Interviewer: The binder, an antibody Fv, covers a patch of loops and short helices on a bacterial 4Fe-4S dicluster domain-containing protein.

The target sequence is: MAAFKERPTDLQNHDYPKITIFSDWCKRCGICVAFCPKKVLAMDQDRKVYVQSRENCIACHMCELRCPDFAINVEEGRTISATGEKGA

The starting design is: VH: EVQLVESGGGLVQPGGSLRLSCAASGFTLSYYIMHWVRQAPGKGLEWVARILPQKGRSRYADSVKGRFTISADTSKNTAYLQMNSLRAEDTAVYYCAREPTRGGSYYPEIVYWGQGTLVTVSS VL: DIQMTQSPSSLSASVGDRVTITCRASQDLSFGGLNHVAWYQQKPGKAPKLLIYWADKLQSGVPSRFSGSGSGTDFTLTISSLQPEDFATYYCQQSVGVEWTFGQGTKVEIK

Computed backbone of the complex, before any changes:
Amino acid sequence: MAAFKERPTDLQNHDYPKITIFSDWCKRCGICVAFCPKKVLAMDQDRKVYVQSRENCIACHMCELRCPDFAINVEEGRTISATGEKGA
Amino acid sequence: EVQLVESGGGLVQPGGSLRLSCAASGFTLSYYIMHWVRQAPGKGLEWVARILPQKGRSRYADSVKGRFTISADTSKNTAYLQMNSLRAEDTAVYYCAREPTRGGSYYPEIVYWGQGTLVTVSS
Amino acid sequence: DIQMTQSPSSLSASVGDRVTITCRASQDLSFGGLNHVAWYQQKPGKAPKLLIYWADKLQSGVPSRFSGSGSGTDFTLTISSLQPEDFATYYCQQSVGVEWTFGQGTKVEIK
């Protein structure tokens, strides 16, 4: 990464899926963290869910489907396959 | 106090339709996840569906997906279960139920239950 | 979906007995430091009543003679000293899957 010409801000663009967590609805069960196949999600010491590795998200929507509280959304990224960047 | 009152059960022929109502009092329905759970006579409990009325999002058991629709009318503080293409195996007492809290602090378990309404699907 | 298998299907016991009911899940239910199992009591003609959540947490208003334990796939409900009002059917339930499922129930009857 540091050897590339690309800027760090390229990692925050819309090419990656957007993951939104509605903490006011989340009852902190940890299911989404446990079932994320790419370990995109984690819990802090207060059991609040956060995105730790957005770049690893494959937009499988498993976290949305499994969330008993409807507290997480995943929006597809744009043209991710066209950029072809694999991993971080 | 939280109260849930189901209505709309009855006898219906296979292939028919029925809409169950769950009138809520003592809380604002919009903010709580609501469930339908059913129990066939002499059998165990079966989860049917859940909804978060504020977001309009719902999930269904595979056995009812495509045939049943859970919904809510927040102006009437009432949840509904629309049941279409009914089958004999849908015969059950249907309970509406609520989770104990809004989000932000606790558990998704089912604490508040109505007394149930009987649906009989028979030729 | 996740199957929940209870044992025994029924049992007969006397007031004062220690009663143990087991529940086995077809998949691991221990995630995020929690065991995603609840236990319910149901009396004939009545709605279920929550007893235990997260496998071992006692619901408010439930007598302390009820306790839960277990992790992974194996879970237990214990009534330390059975009372007359405890004759009922008991269900375990998982909340890991999209489809929530219950065990088939364990009927506790007076001997």

What is that surface like?

Designer: It mixes hydrophobic and charged groups. The heavy chain, HC, covers target Trp25, Lys27, Asp69 and Phe70. The light chain, LC, covers Cys29, Ile31, Phe35 and Arg47, and both reach Leu65. Binder residues carry HC or LC, numbered sequentially along each chain; all others are the target's. Every structure and binding effect here is computed, not measured.

Interviewer: What does HC Gly103→Asp do, in CDR-H3?

Designer: The mutant outperforms the start in silico and becomes the best design so far. The glycine only brushes target residues Asp24 to Lys27, and the aspartate makes no lasting contact. HC Tyr106 now meets Lys27, which HC Arg102 also approaches, while HC Gly104 and HC Arg59 lose hydrogen bonds to the backbones of Cys26 and Leu65 respectively. The benefit may come indirectly, from a reshaped loop.

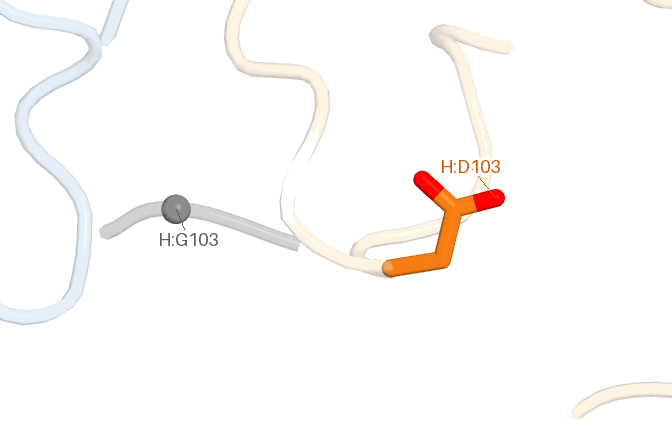
HC Gly103→Asp, with the old binder overlaid on the new pose and no target residue near enough to draw; close-ups show old side chains gray, new ones orange and target residues blue. In every panel, a dashed line is a polar contact in that particular model; the text follows the consensus of the predictions, so the two can differ.

Interviewer: And HC Glu99→Gln together with HC Tyr106→Asp?

Designer: The ranking is about level, so neither is kept. Glutamine gives up a salt bridge to target Lys27, but replaces a like-charge encounter with Asp69 by a hydrogen bond. HC Asp106 loses the contact with Lys27, which HC Tyr107 picks up, and LC Trp100 settles against Pro68. Gains and losses may cancel.

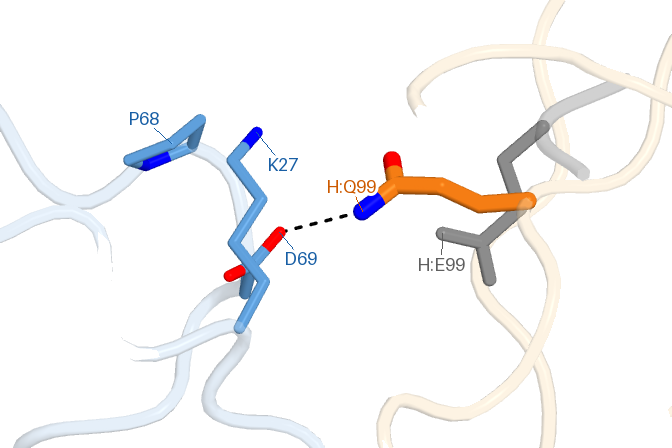
HC Glu99→Gln beside target Lys27, Pro68 and Asp69.

Interviewer: What about LC Trp100→Val, in CDR-L3?

Designer: It ranks far lower. The tryptophan only grazes target Pro68, and the mutant cannot be placed reliably. So light a contact hardly explains the drop; perhaps the large ring supports the surrounding binder loops.

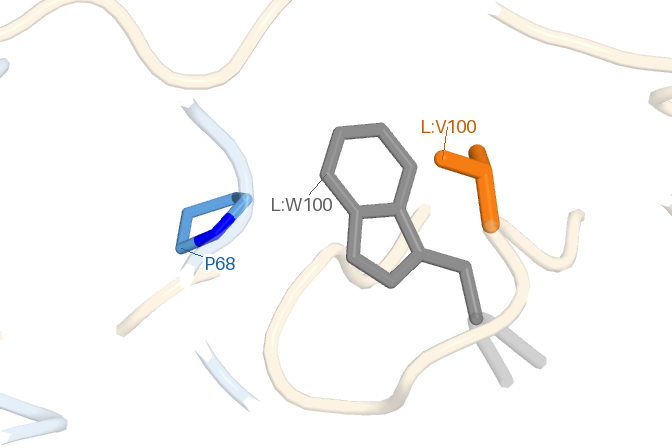
LC Trp100→Val near target Pro68.

Interviewer: How does HC Arg59→Tyr fare, in CDR-H2?

Designer: The modelled interface deteriorates sharply. Arginine lies against target Leu65 and Phe70 while hydrogen-bonding to the backbone of Glu64. The mutant's pose is uncertain, but a rigid ring probably cannot match that combination of flexible stem and polar tip.

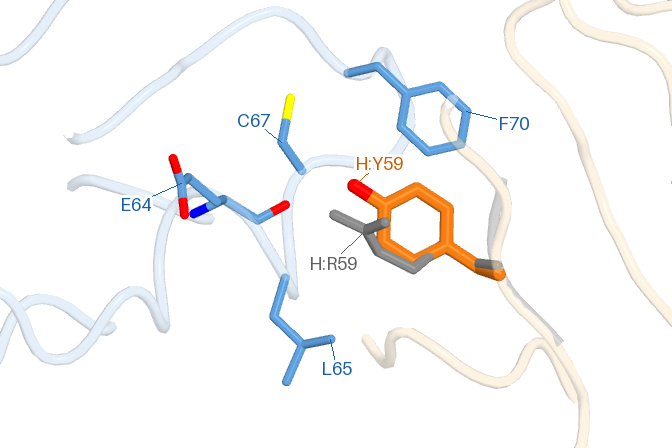
HC Arg59→Tyr overlaid on the earlier pose, with target Glu64, Leu65, Cys67 and Phe70.

Interviewer: What happens with LC Leu34→Tyr, in CDR-L1?

Designer: It underperforms in silico. Leucine rests against target Cys29 and Arg47, and with tyrosine no dependable binding arrangement emerges. The site may suit a compact aliphatic group better than a long aromatic one.

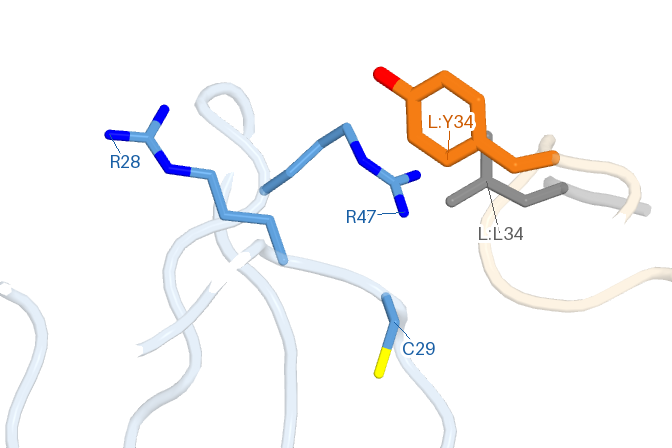
LC Leu34→Tyr with target Arg28, Cys29 and Arg47.

Interviewer: And nearby, LC His36→Trp?

Designer: This mutant ranks much lower. Histidine fits against target Cys29 and Ile31. Tryptophan's double ring may be too large for that space, though the pose is too doubtful to show a clash.

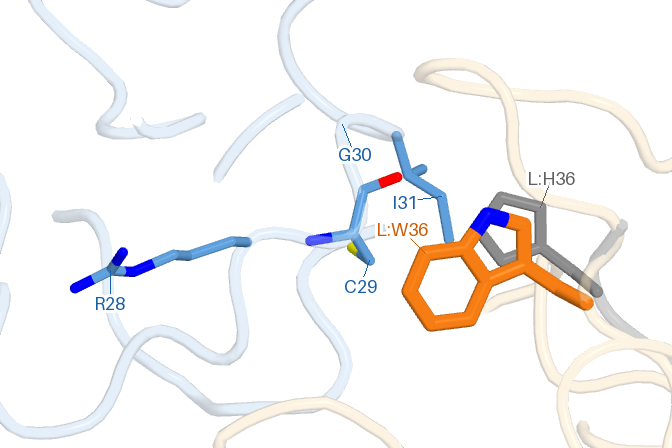
LC His36→Trp overlaid on the earlier pose, with target Arg28, Cys29, Gly30 and Ile31.

Interviewer: What does HC Leu52→Tyr give?

Designer: A large deterioration of the modelled interface. Leucine touches the rings of target Trp25 and Phe70, whereas the tyrosine mutant finds no convincing placement. Aromatic neighbours can welcome another ring, but here there is probably too little room.

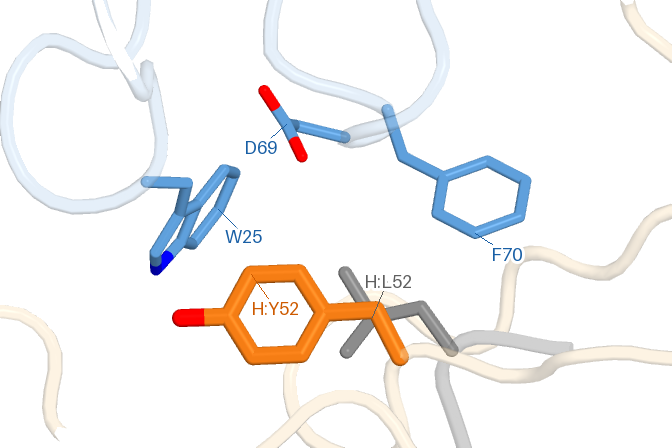
HC Leu52→Tyr among target Trp25, Asp69 and Phe70.

Interviewer: How about HC Arg102→Gly?

Designer: It ranks lower, and its pose is unreliable. Arginine leans on target Trp25, although it sits near the like charge of Lys27. Glycine removes both interactions and loosens the backbone, so the lost contact or rigidity seems to outweigh any relief from repulsion.

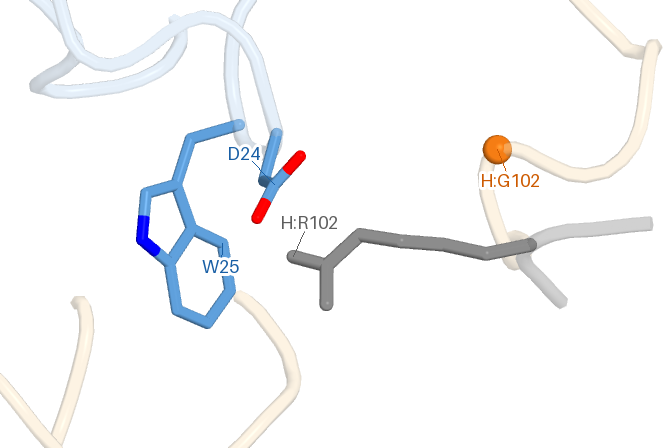
HC Arg102→Gly overlaid on the earlier pose, with target Asp24 and Trp25.

Interviewer: And HC Pro108→Glu, in the same loop?

Designer: The mutant underperforms in silico. Proline lightly touches target Lys27, Pro68 and Asp69, and the new contacts cannot be trusted. Glutamate might pair with the lysine, but it could also repel the aspartate, and it removes proline's restraint on the loop.

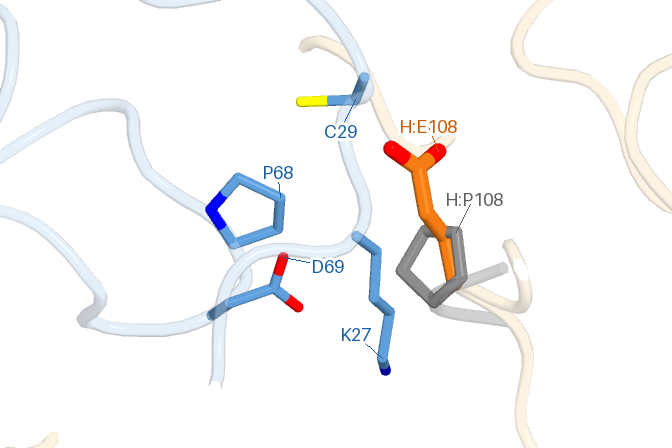
HC Pro108→Glu near target Lys27, Cys29, Pro68 and Asp69.

Interviewer: What comes of LC Val98→Ile?

Designer: The ranking is essentially unchanged, and valine stays. Both side chains lie against target Leu65 and Arg66, and HC Arg59 regains its hydrogen bond to the Leu65 backbone. The extra carbon appears to fit without adding much.

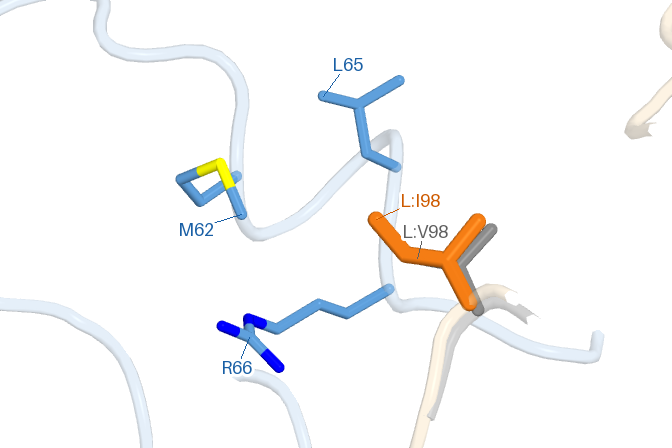
LC Val98→Ile with target Met62, Leu65 and Arg66.

Interviewer: What about HC Ile33→Arg combined with LC Val96→Ser?

Designer: The modelled interface deteriorates badly, leaving no trustworthy pose. The isoleucine, in CDR-H1, contacts target Asp69 and Phe70, and the valine contacts Phe35. Arginine could crowd its site despite the nearby acid, and serine offers less hydrophobic surface. Either or both could be responsible.

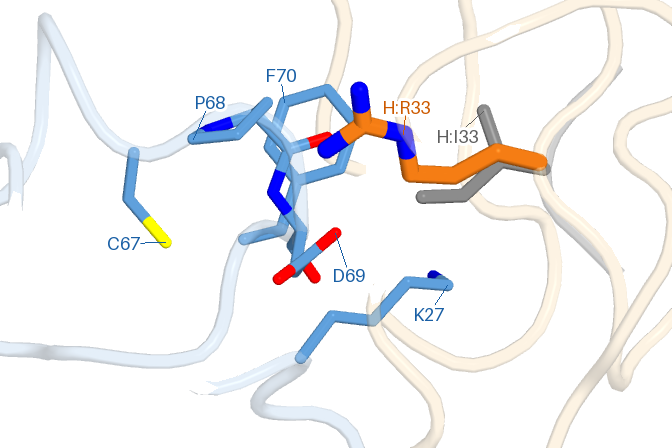
HC Ile33→Arg overlaid on the earlier pose, with target Lys27, Cys67, Pro68, Asp69 and Phe70.

Interviewer: And HC Lys55→Ile with HC Arg59→Trp?

Designer: The pair ranks far lower, with no clear docking position. Lysine lies along target Trp25, and arginine spans Glu64, Leu65 and Phe70. Since tyrosine alone at HC 59 also does poorly, the tryptophan is a plausible culprit, but the isoleucine's share is unknown.

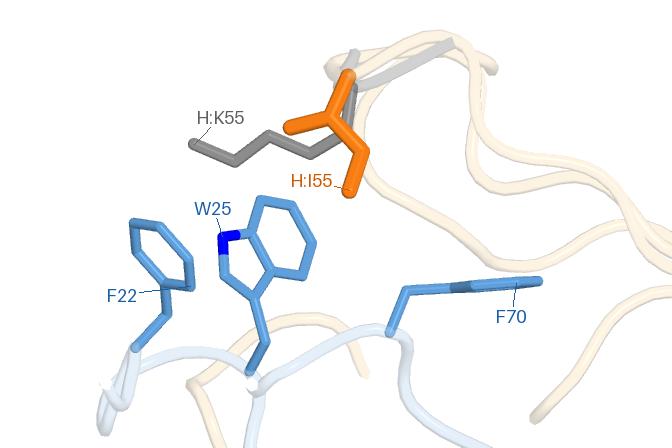
HC Lys55→Ile overlaid on the earlier pose, with target Phe22, Trp25 and Phe70.

Interviewer: How does HC Ile51→Phe compare?

Designer: It performs about equally in silico and is not retained. Both residues just skim target Phe70, so the added ring seems to offer the target nothing new.

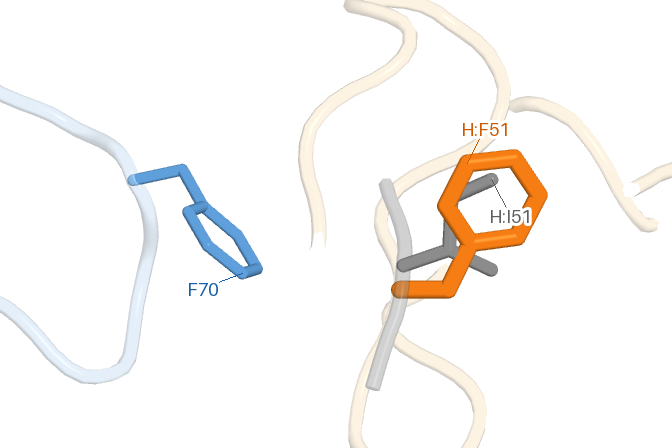
HC Ile51→Phe near target Phe70.

Interviewer: What happens with HC Lys55→Arg plus HC Ser105→Arg?

Designer: The modelled interface improves greatly, making this the best design so far. Where lysine touches target Trp25, HC Arg55 instead lies against Phe22 and hydrogen-bonds to the Phe70 backbone. Arginine's flat, hydrogen-donating tip suits both roles. HC Ser105 has no stable contact, and its replacement approaches the like charge of Arg28. The contacts point toward HC Arg55, but neither mutation is tested alone.

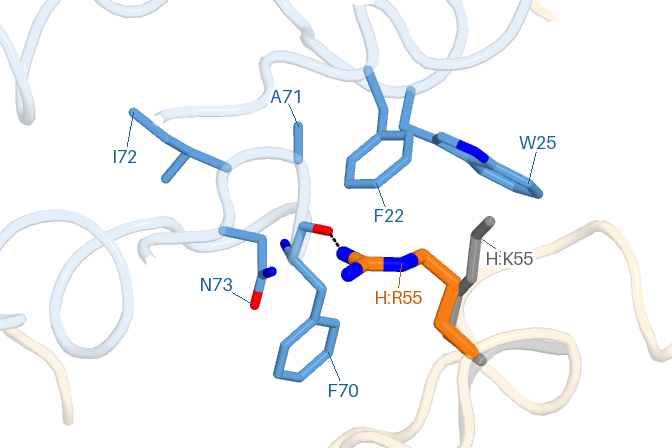
HC Lys55→Arg with target Phe22, Trp25, Phe70, Ala71, Ile72 and Asn73.

Interviewer: And HC Leu52→Asn on that background?

Designer: It ranks higher and takes over as the best design so far. Asparagine keeps leucine's contacts with target Trp25 and Phe70 and adds a hydrogen bond to the Asp69 backbone. Trp25 also gains a contact from HC Ile33 and a hydrogen bond from HC Gln54. Taken with the tyrosine result, this suggests a tight site that rewards a compact hydrogen-bond donor.

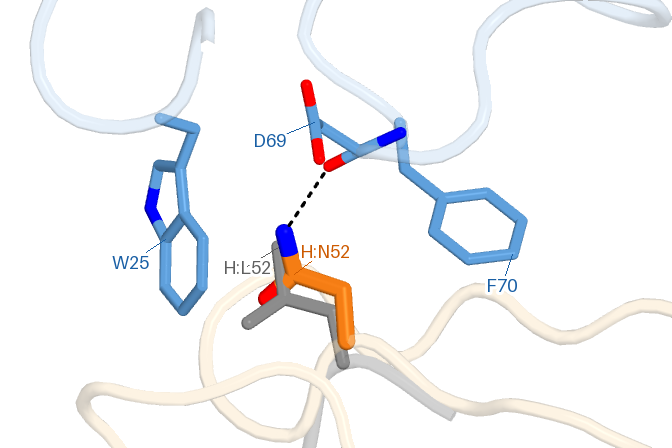
HC Leu52→Asn among target Trp25, Asp69 and Phe70.

Interviewer: What does LC Val37→Leu do?

Designer: The modelled interface holds steady, so valine remains. Neither residue touches the target consistently, which probably explains why this conservative swap matters little.

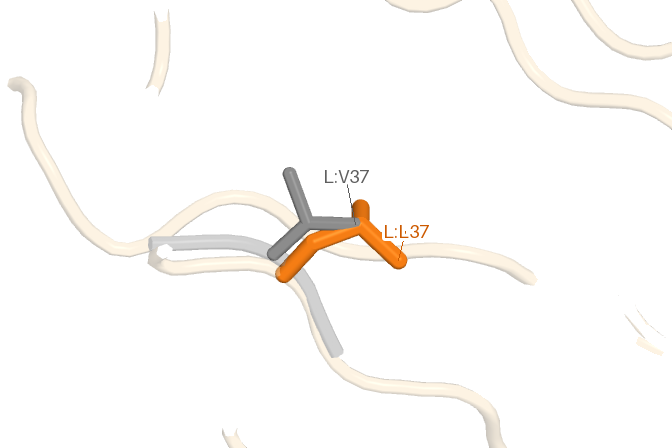
LC Val37→Leu, with no target residue near enough to draw.

Interviewer: And LC Gly32→Leu alongside LC Gly97→Asp?

Designer: They rank about even with the best design so far and are set aside. Leucine preserves glycine's backbone hydrogen bond to target Arg47 and adds contacts with Gly30, Val33 and Ala34. The aspartate brushes Arg66, where glycine has no lasting contact. HC Arg59 again bonds to the Leu65 backbone, but LC Trp100 loses its contact with Pro68, possibly offsetting the gains.

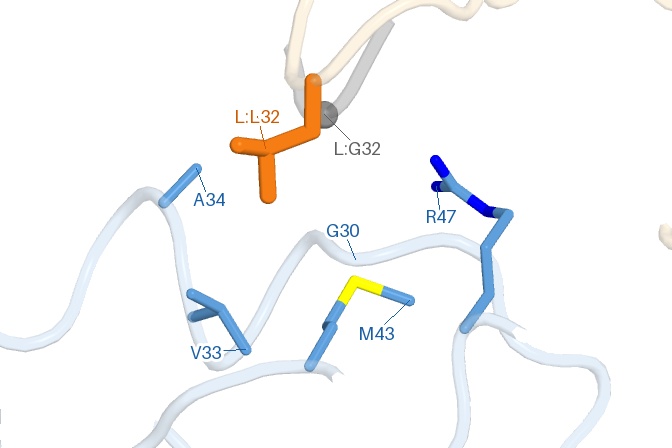
LC Gly32→Leu with target Gly30, Val33, Ala34, Met43 and Arg47.

Interviewer: What about LC Val98→Glu?

Designer: It underperforms heavily in silico. Valine touches target Leu65 and Arg66, but glutamate keeps only Leu65 and forms no salt bridge with the arginine. HC Arg59 also loses its contact with Leu65. Since isoleucine is tolerated, this spot seems to need a nonpolar side chain despite the neighbouring positive charge.

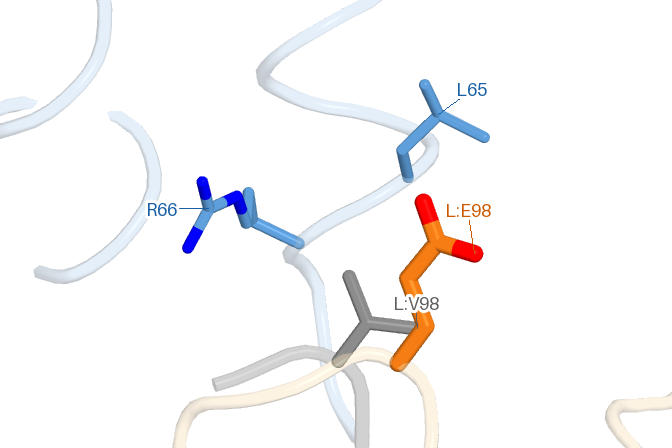
LC Val98→Glu beside target Leu65 and Arg66.

Interviewer: Which design is best overall?

Designer: The one carrying HC Leu52→Asn, HC Lys55→Arg, HC Gly103→Asp and HC Ser105→Arg, with LC unchanged. It ranks far higher than the start and has a confidently predicted interface.

Its sequence is: VH: EVQLVESGGGLVQPGGSLRLSCAASGFTLSYYIMHWVRQAPGKGLEWVARINPQRGRSRYADSVKGRFTISADTSKNTAYLQMNSLRAEDTAVYYCAREPTRDGRYYPEIVYWGQGTLVTVSS VL: DIQMTQSPSSLSASVGDRVTITCRASQDLSFGGLNHVAWYQQKPGKAPKLLIYWADKLQSGVPSRFSGSGSGTDFTLTISSLQPEDFATYYCQQSVGVEWTFGQGTKVEIK

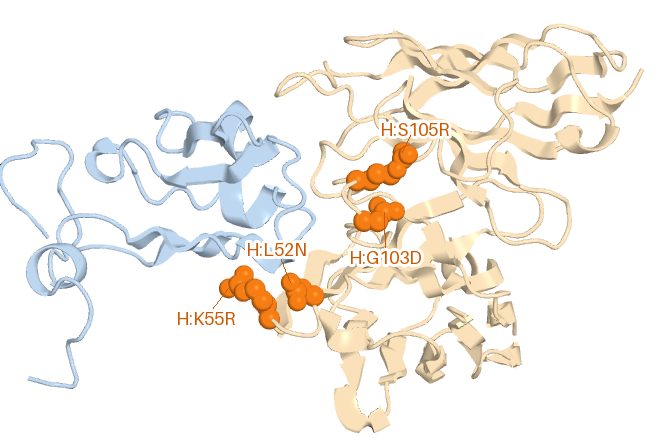
The whole final complex, with the target pale blue, the binder pale orange and side chains that differ from the start as orange spheres.

Interviewer: So what does this target want from a binder?

Designer: The predictions favor close contact with its aromatic rings, combined with hydrogen bonds to its exposed backbone. Around target Phe22, Trp25 and Phe70, that means a compact amide at HC 52 and arginine at HC 59, probably also at HC 55, with HC Ile33 alongside. In CDR-H3, they favor keeping HC Arg102 against Trp25 and HC Pro108 against Pro68, with aspartate rather than glycine at HC 103.

On LC, they favor modestly sized leucine at 34 and histidine at 36 around target Cys29, a small branched hydrophobe at 98 against Leu65 and Arg66, and the large tryptophan at 100. The changes to avoid are bulky aromatics at HC 52, HC 59, LC 34 and LC 36, trimming HC Arg102 or LC Trp100, and glutamate at HC 108 or LC 98. A positive charge nearby on the target is not enough for an acid to improve predicted binding.